# Mutating a nanobody against an EexN family lipoprotein

The target is an EexN family lipoprotein from Providencia: MSKYFLLVNIIISVITTSGCNDKTSVEWYVNNHDDLVAKYTECLLTDSWHDIACKNVRSAKNHEANELDIQEGLKVAQQELFEIRESLLVSDLNTLSK

The starting nanobody, numbered sequentially along its chain, is: QVQLQESGGGLVQPGGSLRLSCAASGSIGHFLRMGWYRQTPGNQRELVATILPSGTPLYADSLKGRFTISRENAENTVYLQMNSLKPEDTAIYYCKYSGGGHGGVREEYWGQGTQVTVSS

In silico complex, binder last:
């Protein structure tokens, strides 16, 4: 009987940096609520929750969930999703983002 | 306040091309998406294409391959390239800007519309 060590190679894609050029990190969105709401809305419309930026913005949203401006922005994001789905039904039904 | 200036409409023969543009000015910092809708008489306004802050486009499925939306980042201008135009594309084309709302209210701005007529 051979024992194989489960080497969990956690390939952490640490492409997010603390620099101003990385506007997709959790830290960026926590400190930039307008960007948080905009990216969260985009992720809703494209249904792209597997993308790293969308995972990060969801984490930031959960972290900031009790902030009034976040709650207001999430309501707007849901209204955008509803409108896009309604508009697509008018022109020919297709799912947003495959 | 966001103001939208549309241009590029007109009369074109079937198979022709047009490029619509929409320049946004004013308070642009809450951008969620910009895009194009169209409306024919007796019908509801329908989505043609919209573009997200990342540059990702969304299209009405029936228009894929013929229409391309793009955005000029430095100018806050979106373009709709319309190729292989058909008489059924005849409509008023409206630019729409959607911004992140303060106070839970969505900020929407519409252009005045530009007529596109595809006729032999």
């Amino acid at each position: 009987m051979s024992k194989y060590f489960l080497l969990v190679n956690i390939i952490i894609s640490v492409i997010t940096t603390s620099g101003c050029n990385d506007k997709t990190s959790v830290e960026w969105y926590v400190n930039n609520h307008d960007d948080l709401v905009a990216k969260y809305t985009e992720c809703l419309l494209t249904d792209s929750w597997h993308d790293i930026a969308c995972k990060n913005v969801r984490s930031a949203k959960n972290h900031e969930a009790n902030e009034l401006d976040i709650q207001e922005g999430l309501k707007v994001a849901q209204q955008e999703l509803f409108e896009i789905r309604e508009s697509l039904l008018v022109s020919d039904l297709n799912t947003l983002s495959k | 306040q966001v103001q939208l200036q549309e241009s590029g409409g007109g009369l074109v023969q079937p198979g022709g091309s047009l490029r619509l543009s929409c320049a946004a000015s004013g308070s642009i910092g809450h951008f969620l998406r910009m895009g194009w809708y169209r409306q024919t008489p007796g019908n509801q306004r329908e989505l043609v294409a919209t573009i997200l802050p990342s540059g990702t486009p969304l299209y009405a499925d029936s228009l894929k391959g013929r229409f391309t939306i793009s955005r000029e980042n430095a100018e806050n201008t979106v373009y709709l390239q319309m190729n292989s135009l058909k008489p059924e594309d005849t409509a008023i084309y409206y630019c729409k800007y959607s911004g992140g709302g303060h106070g839970g209210v969505r900020e929407e701005y519409w252009g005045q519309g530009t007529q596109v007529t595809v006729s032999s």

None of these binders has been made or assayed; all structures and binding effects are predictions.

## Trial 1: G104S

Incorporating G104S is predicted to leave affinity about the same, so the starting design remains the baseline. In CDR3, serine only grazes target Glu72 and Val76, much as glycine does. Nearby, binder His102 gains contacts with target His33 and Asp69, without evident benefit.

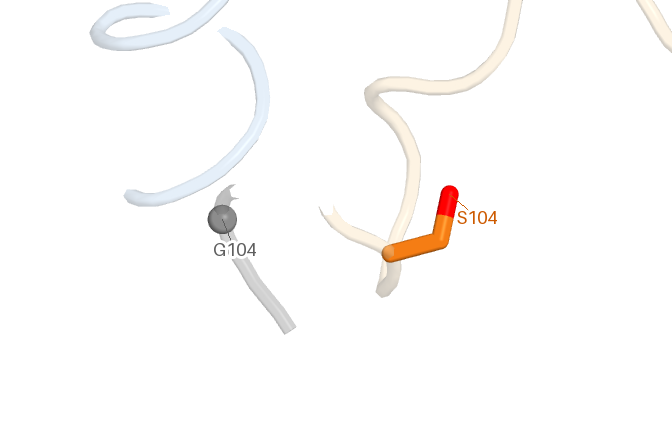
G104S, with the old binder laid onto the new pose, has the old side chain in gray and the new in orange; target residues, blue in the close-ups, are too distant to be drawn here. Here and below, any dashes link polar atoms that lie close in one sampled model; only those that persist from model to model count as bonds in the text.

## Trial 2: R106K

The R106K variant's predicted binding parallels the baseline's, and arginine stays. In CDR3, Arg106 rests against target Val76 and forms salt bridges with target Glu80 and Glu83. Lysine keeps these interactions, which suggests that either long, positive side chain suits this acidic patch.

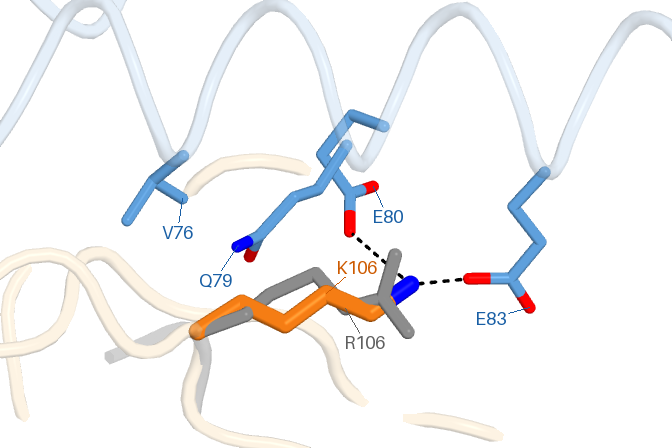
R106K is shown beside target Val76, Gln79, Glu80 and Glu83.

## Trial 3: L32G and L58N

The L32G/L58N variant is expected to bind far less tightly than the baseline and is dropped. Leu32 in CDR1 lies against target Ala38, while Leu58 in CDR2 only brushes target Leu45 and Thr46. The variant cannot be placed reliably on the target. Lost hydrophobic contact or a looser CDR1 could be responsible, but the two mutations cannot be separated.

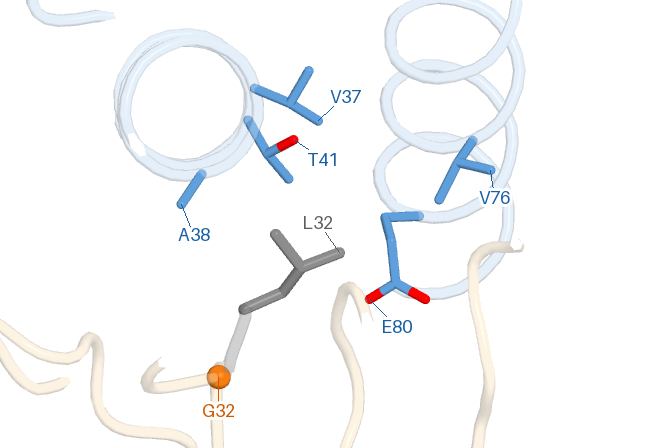
L32G, with the variant laid onto the earlier design's pose, is shown with target Val37, Ala38, Thr41, Val76 and Glu80.

## Trial 4: G100M

Incorporating G100M is predicted to boost affinity, and the variant becomes the baseline. Gly100 in CDR3 makes no lasting target contact, whereas methionine settles against target Val37, Gly73 and Val76. Its flexible, nonpolar side chain probably helps by burying helical surface that glycine cannot reach. In the binder's framework, Gln44 also gains a backbone hydrogen bond to target Asn94.

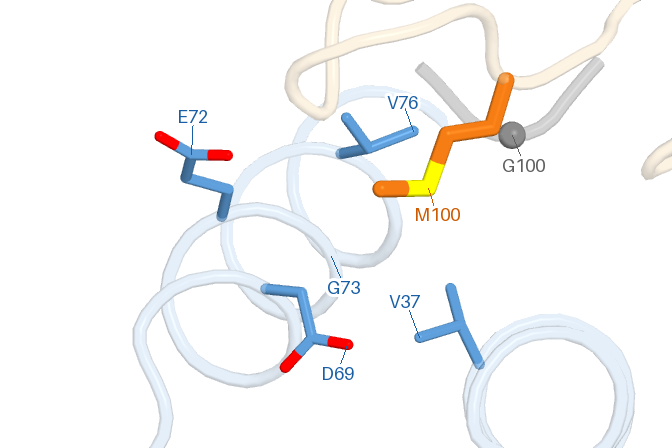
G100M is shown with target Val37, Asp69, Glu72, Gly73 and Val76.

## Trial 5: S54A

The S54A variant's computed binding underperforms the baseline's, so serine stays. Ser54 in CDR2 hydrogen-bonds to target Glu42, which alanine scarcely reaches. The likely cost is the missing hydroxyl, a good donor for a carboxylate.

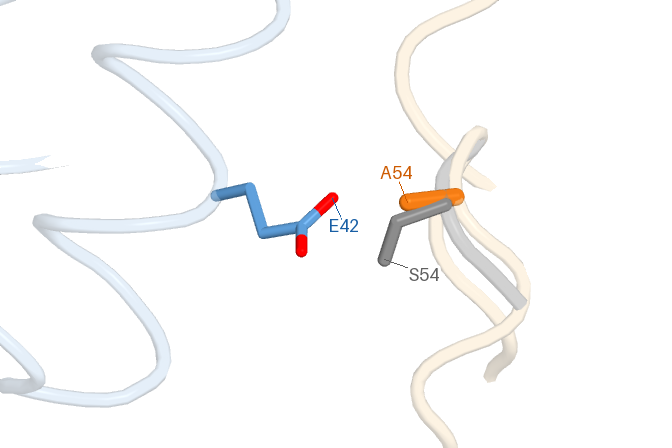
S54A is shown beside target Glu42.

## Trial 6: S54G

The S54G variant is expected to bind less tightly than the baseline and is set aside. Glycine hydrogen-bonds to target Glu42 through its backbone, and binder Leu52 gains contact with target Leu45. Apparently neither replaces the serine hydroxyl, consistent with the alanine result.

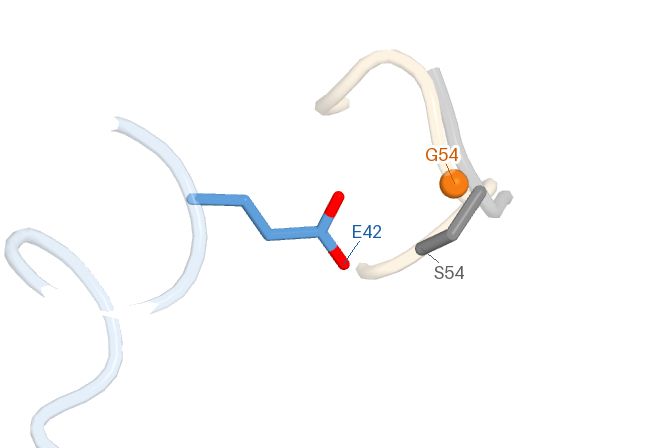
S54G is shown beside target Glu42.

## Trial 7: G104H

Incorporating G104H is predicted to raise affinity, and it joins G100M in the baseline. Where glycine only skims the target, histidine lies against target His33, Val37, Asp69 and Gly73, hydrogen-bonding to Asp34 and the Asp69 backbone. Its polar ring plausibly spans a gap that serine is too short to cross.

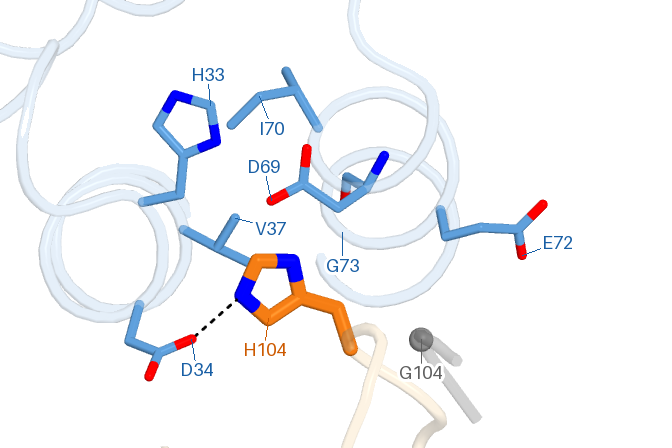
G104H is shown among target residues including His33, Asp34, Val37, Asp69 and Gly73.

## Trial 8: R33P

The R33P variant's predicted binding falls far below the baseline's, and it is discarded. Arg33 in CDR1 forms salt bridges with target Glu80 and Glu83 and leans on Ile84; proline merely rests against target Leu45 and Glu80. Binder Leu32 also loses contact with target Ala38, and binder Ser54 loses its backbone hydrogen bond to target Glu42. These wider losses suggest that proline, rigid and lacking a backbone NH, disturbs the loops as well as removing a charge.

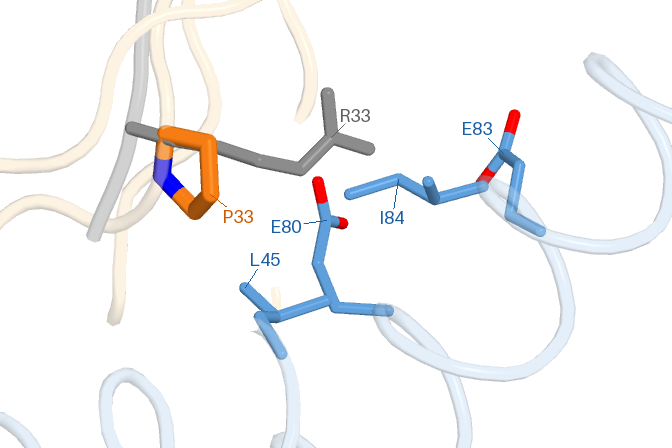
R33P is shown with target Leu45, Glu80, Glu83 and Ile84.

## Trial 9: R33P and S98D

The R33P/S98D variant is expected to bind far less tightly than the baseline, which stands. Both binder Arg33 and Ser98 in CDR3 engage target Glu80, the serine by a hydrogen bond. No dependable arrangement emerges for the variant. Aspartate might repel that glutamate, but R33P alone is already very damaging, so the share of S98D is unknown.

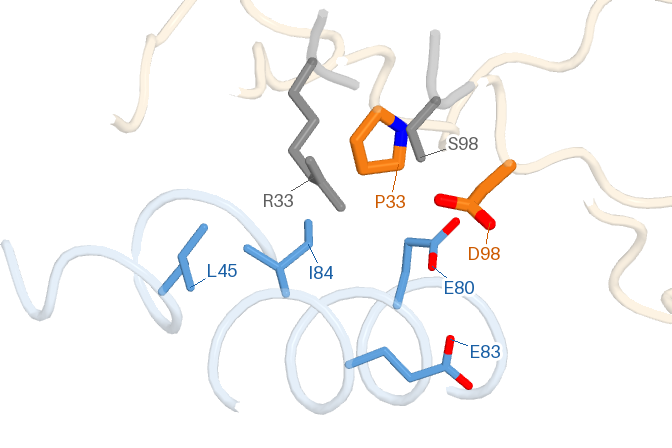
R33P and S98D are shown with target Leu45, Glu80, Glu83 and Ile84.

## Trial 10: T56S

Incorporating T56S is predicted to leave affinity essentially unaltered, and threonine stays. Thr56 in CDR2 lightly touches target Glu42 and Thr46, and serine grazes only Glu42. The threonine methyl group therefore seems to contribute little.

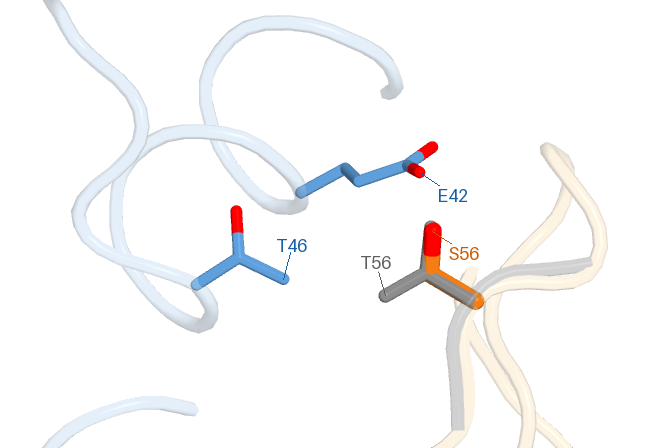
T56S is shown beside target Glu42 and Thr46.

## Trial 11: R33S and P53Y

The R33S/P53Y variant's computed binding outperforms the baseline's, and both mutations are carried forward. Binder Ser33 trades arginine's salt bridges and packing for a hydrogen bond to target Glu80. In CDR2, Pro53 hardly meets target Glu42, whereas tyrosine covers target Asp35, Ala38 and Lys39, hydrogen-bonding to Asp35 and, through its backbone, to Glu42.

Binder His30, Leu52 and Thr56 also gain contacts, while binder His104 loses those with target His33 and Asp34. The broader CDR2 contact may offset the lost salt bridges, but neither mutation can be credited alone.

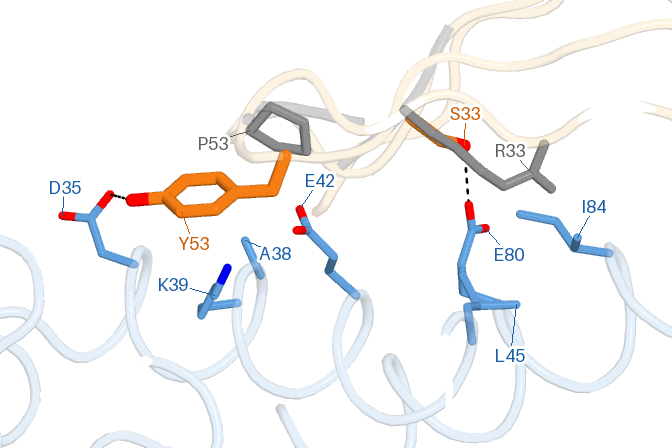
P53Y and R33S are shown with target residues including Asp35, Ala38, Lys39, Glu42 and Glu80.

## Trial 12: L58I and R106Y

The L58I/R106Y variant is expected to bind less tightly than the baseline and is not kept. Binder Ile58 exchanges leucine's glancing contacts for packing against target Leu88. Binder Tyr106 still lies along target Val76, Gln79 and Glu80, but loses contact with Glu83 and replaces the Glu80 salt bridge with a hydrogen bond. Lost charge is a plausible cause, although this trial alone cannot assign it.

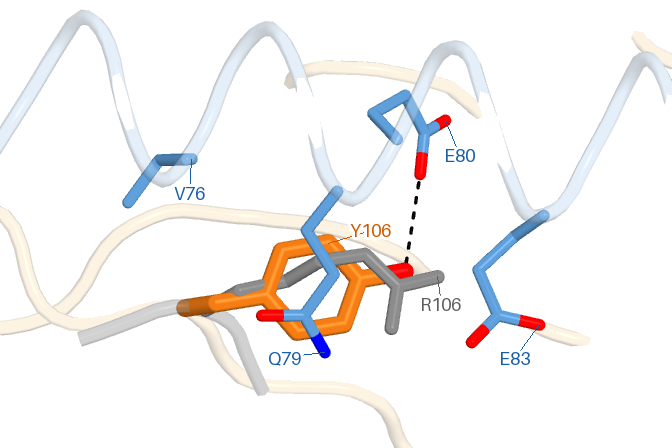
R106Y is shown with target Val76, Gln79, Glu80 and Glu83.

## Trial 13: S98Q

Incorporating S98Q is predicted to reduce affinity, so serine remains. Binder Ser98 hydrogen-bonds to target Glu80, while glutamine only presses against it. Binder His30, Leu32 and Met100 also lose contacts, although His104 regains some. The longer side chain may fit poorly and shift its neighbours.

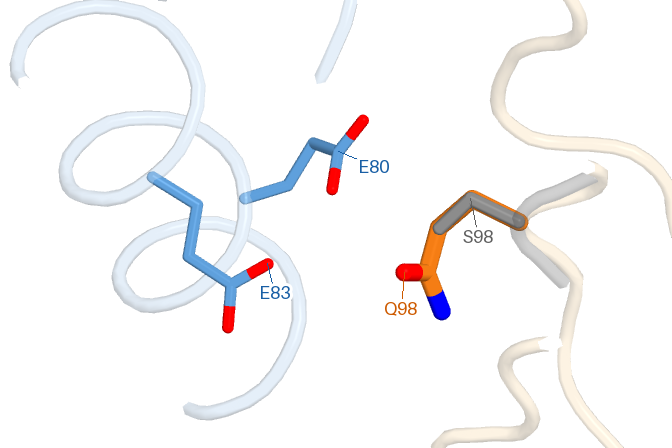
S98Q is shown beside target Glu80 and Glu83.

## Trial 14: L58I

The L58I variant's modelled binding matches the baseline's, and leucine stays. Isoleucine again meets target Leu88 instead of brushing Leu45, Thr46 and Ile84, with no clear gain. This points to R106Y as the source of the loss in trial 12.

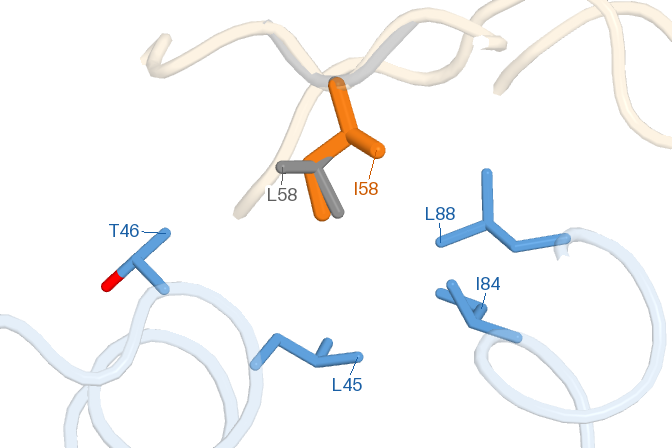
L58I is shown with target Leu45, Thr46, Ile84 and Leu88.

## Trial 15: R106N

The R106N variant is expected to bind far less tightly than the baseline and is rejected. Binder Arg106 stretches across target Val76, Gln79, Glu80 and Glu83, forming a salt bridge with Glu80; asparagine retains only the Val76 contact. Binder Glu108 also ends up near the like charge of target Glu80. Taken with lysine and tyrosine, this suggests that both reach and positive charge matter here.

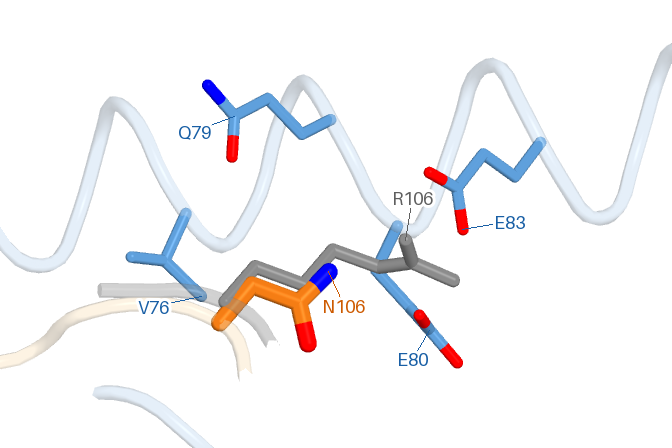
R106N is shown with target Val76, Gln79, Glu80 and Glu83.

## Trial 16: H104R

Incorporating H104R is predicted to make little difference to affinity, and histidine stays. Binder His104 now rests against target Asp69 and Glu72. Arginine keeps the Glu72 contact and forms salt bridges with target Asp34 and Asp69. The contacts do not explain why these bring no gain.

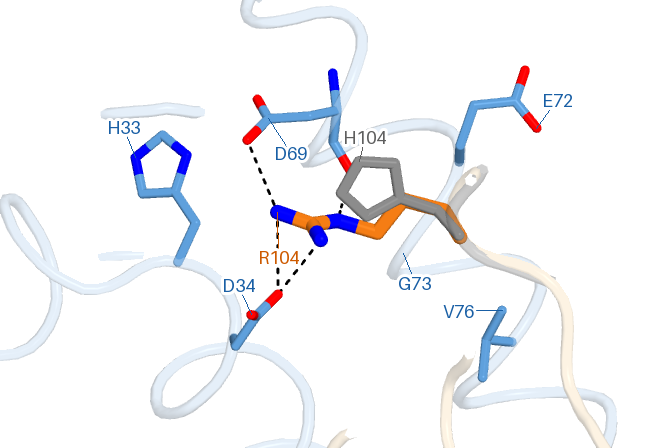
H104R is shown among target residues including Asp34, Asp69 and Glu72.

## The final design and the target's preferences

The best design carries R33S, P53Y, G100M and G104H, and is predicted to bind far better than the starting nanobody: QVQLQESGGGLVQPGGSLRLSCAASGSIGHFLSMGWYRQTPGNQRELVATILYSGTPLYADSLKGRFTISRENAENTVYLQMNSLKPEDTAIYYCKYSGMGHGHVREEYWGQGTQVTVSS

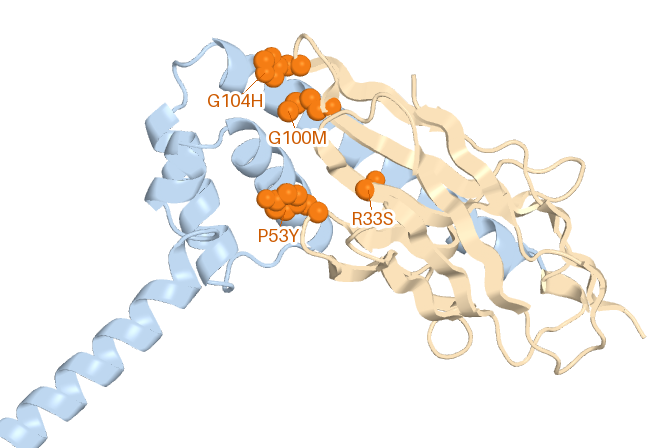
The final complex shows the target in pale blue and the binder in pale orange, with side chains that differ from the start as orange spheres.

The predictions favor a binder that offers hydrogen-bond donors to the target's acidic helices and covers the nonpolar surface nearby. Around target Glu80, they favor a long, positive side chain at binder position 106 and a small hydroxyl at 98. Target Glu42 is best served by serine at binder position 54.

In CDR3, they favor methionine at 100 against target Val37 and Val76, and a large polar residue, histidine or arginine, at 104 near target Asp69. Tyrosine at binder position 53, spread over target Asp35, Ala38 and Lys39, is favored together with serine at 33. Conservative mutations at binder positions 56 and 58 matter little.

The predictions argue against proline at binder position 33, neutral replacements at 106, glutamine at 98, removing the hydroxyl at 54, and combining L32G with L58N.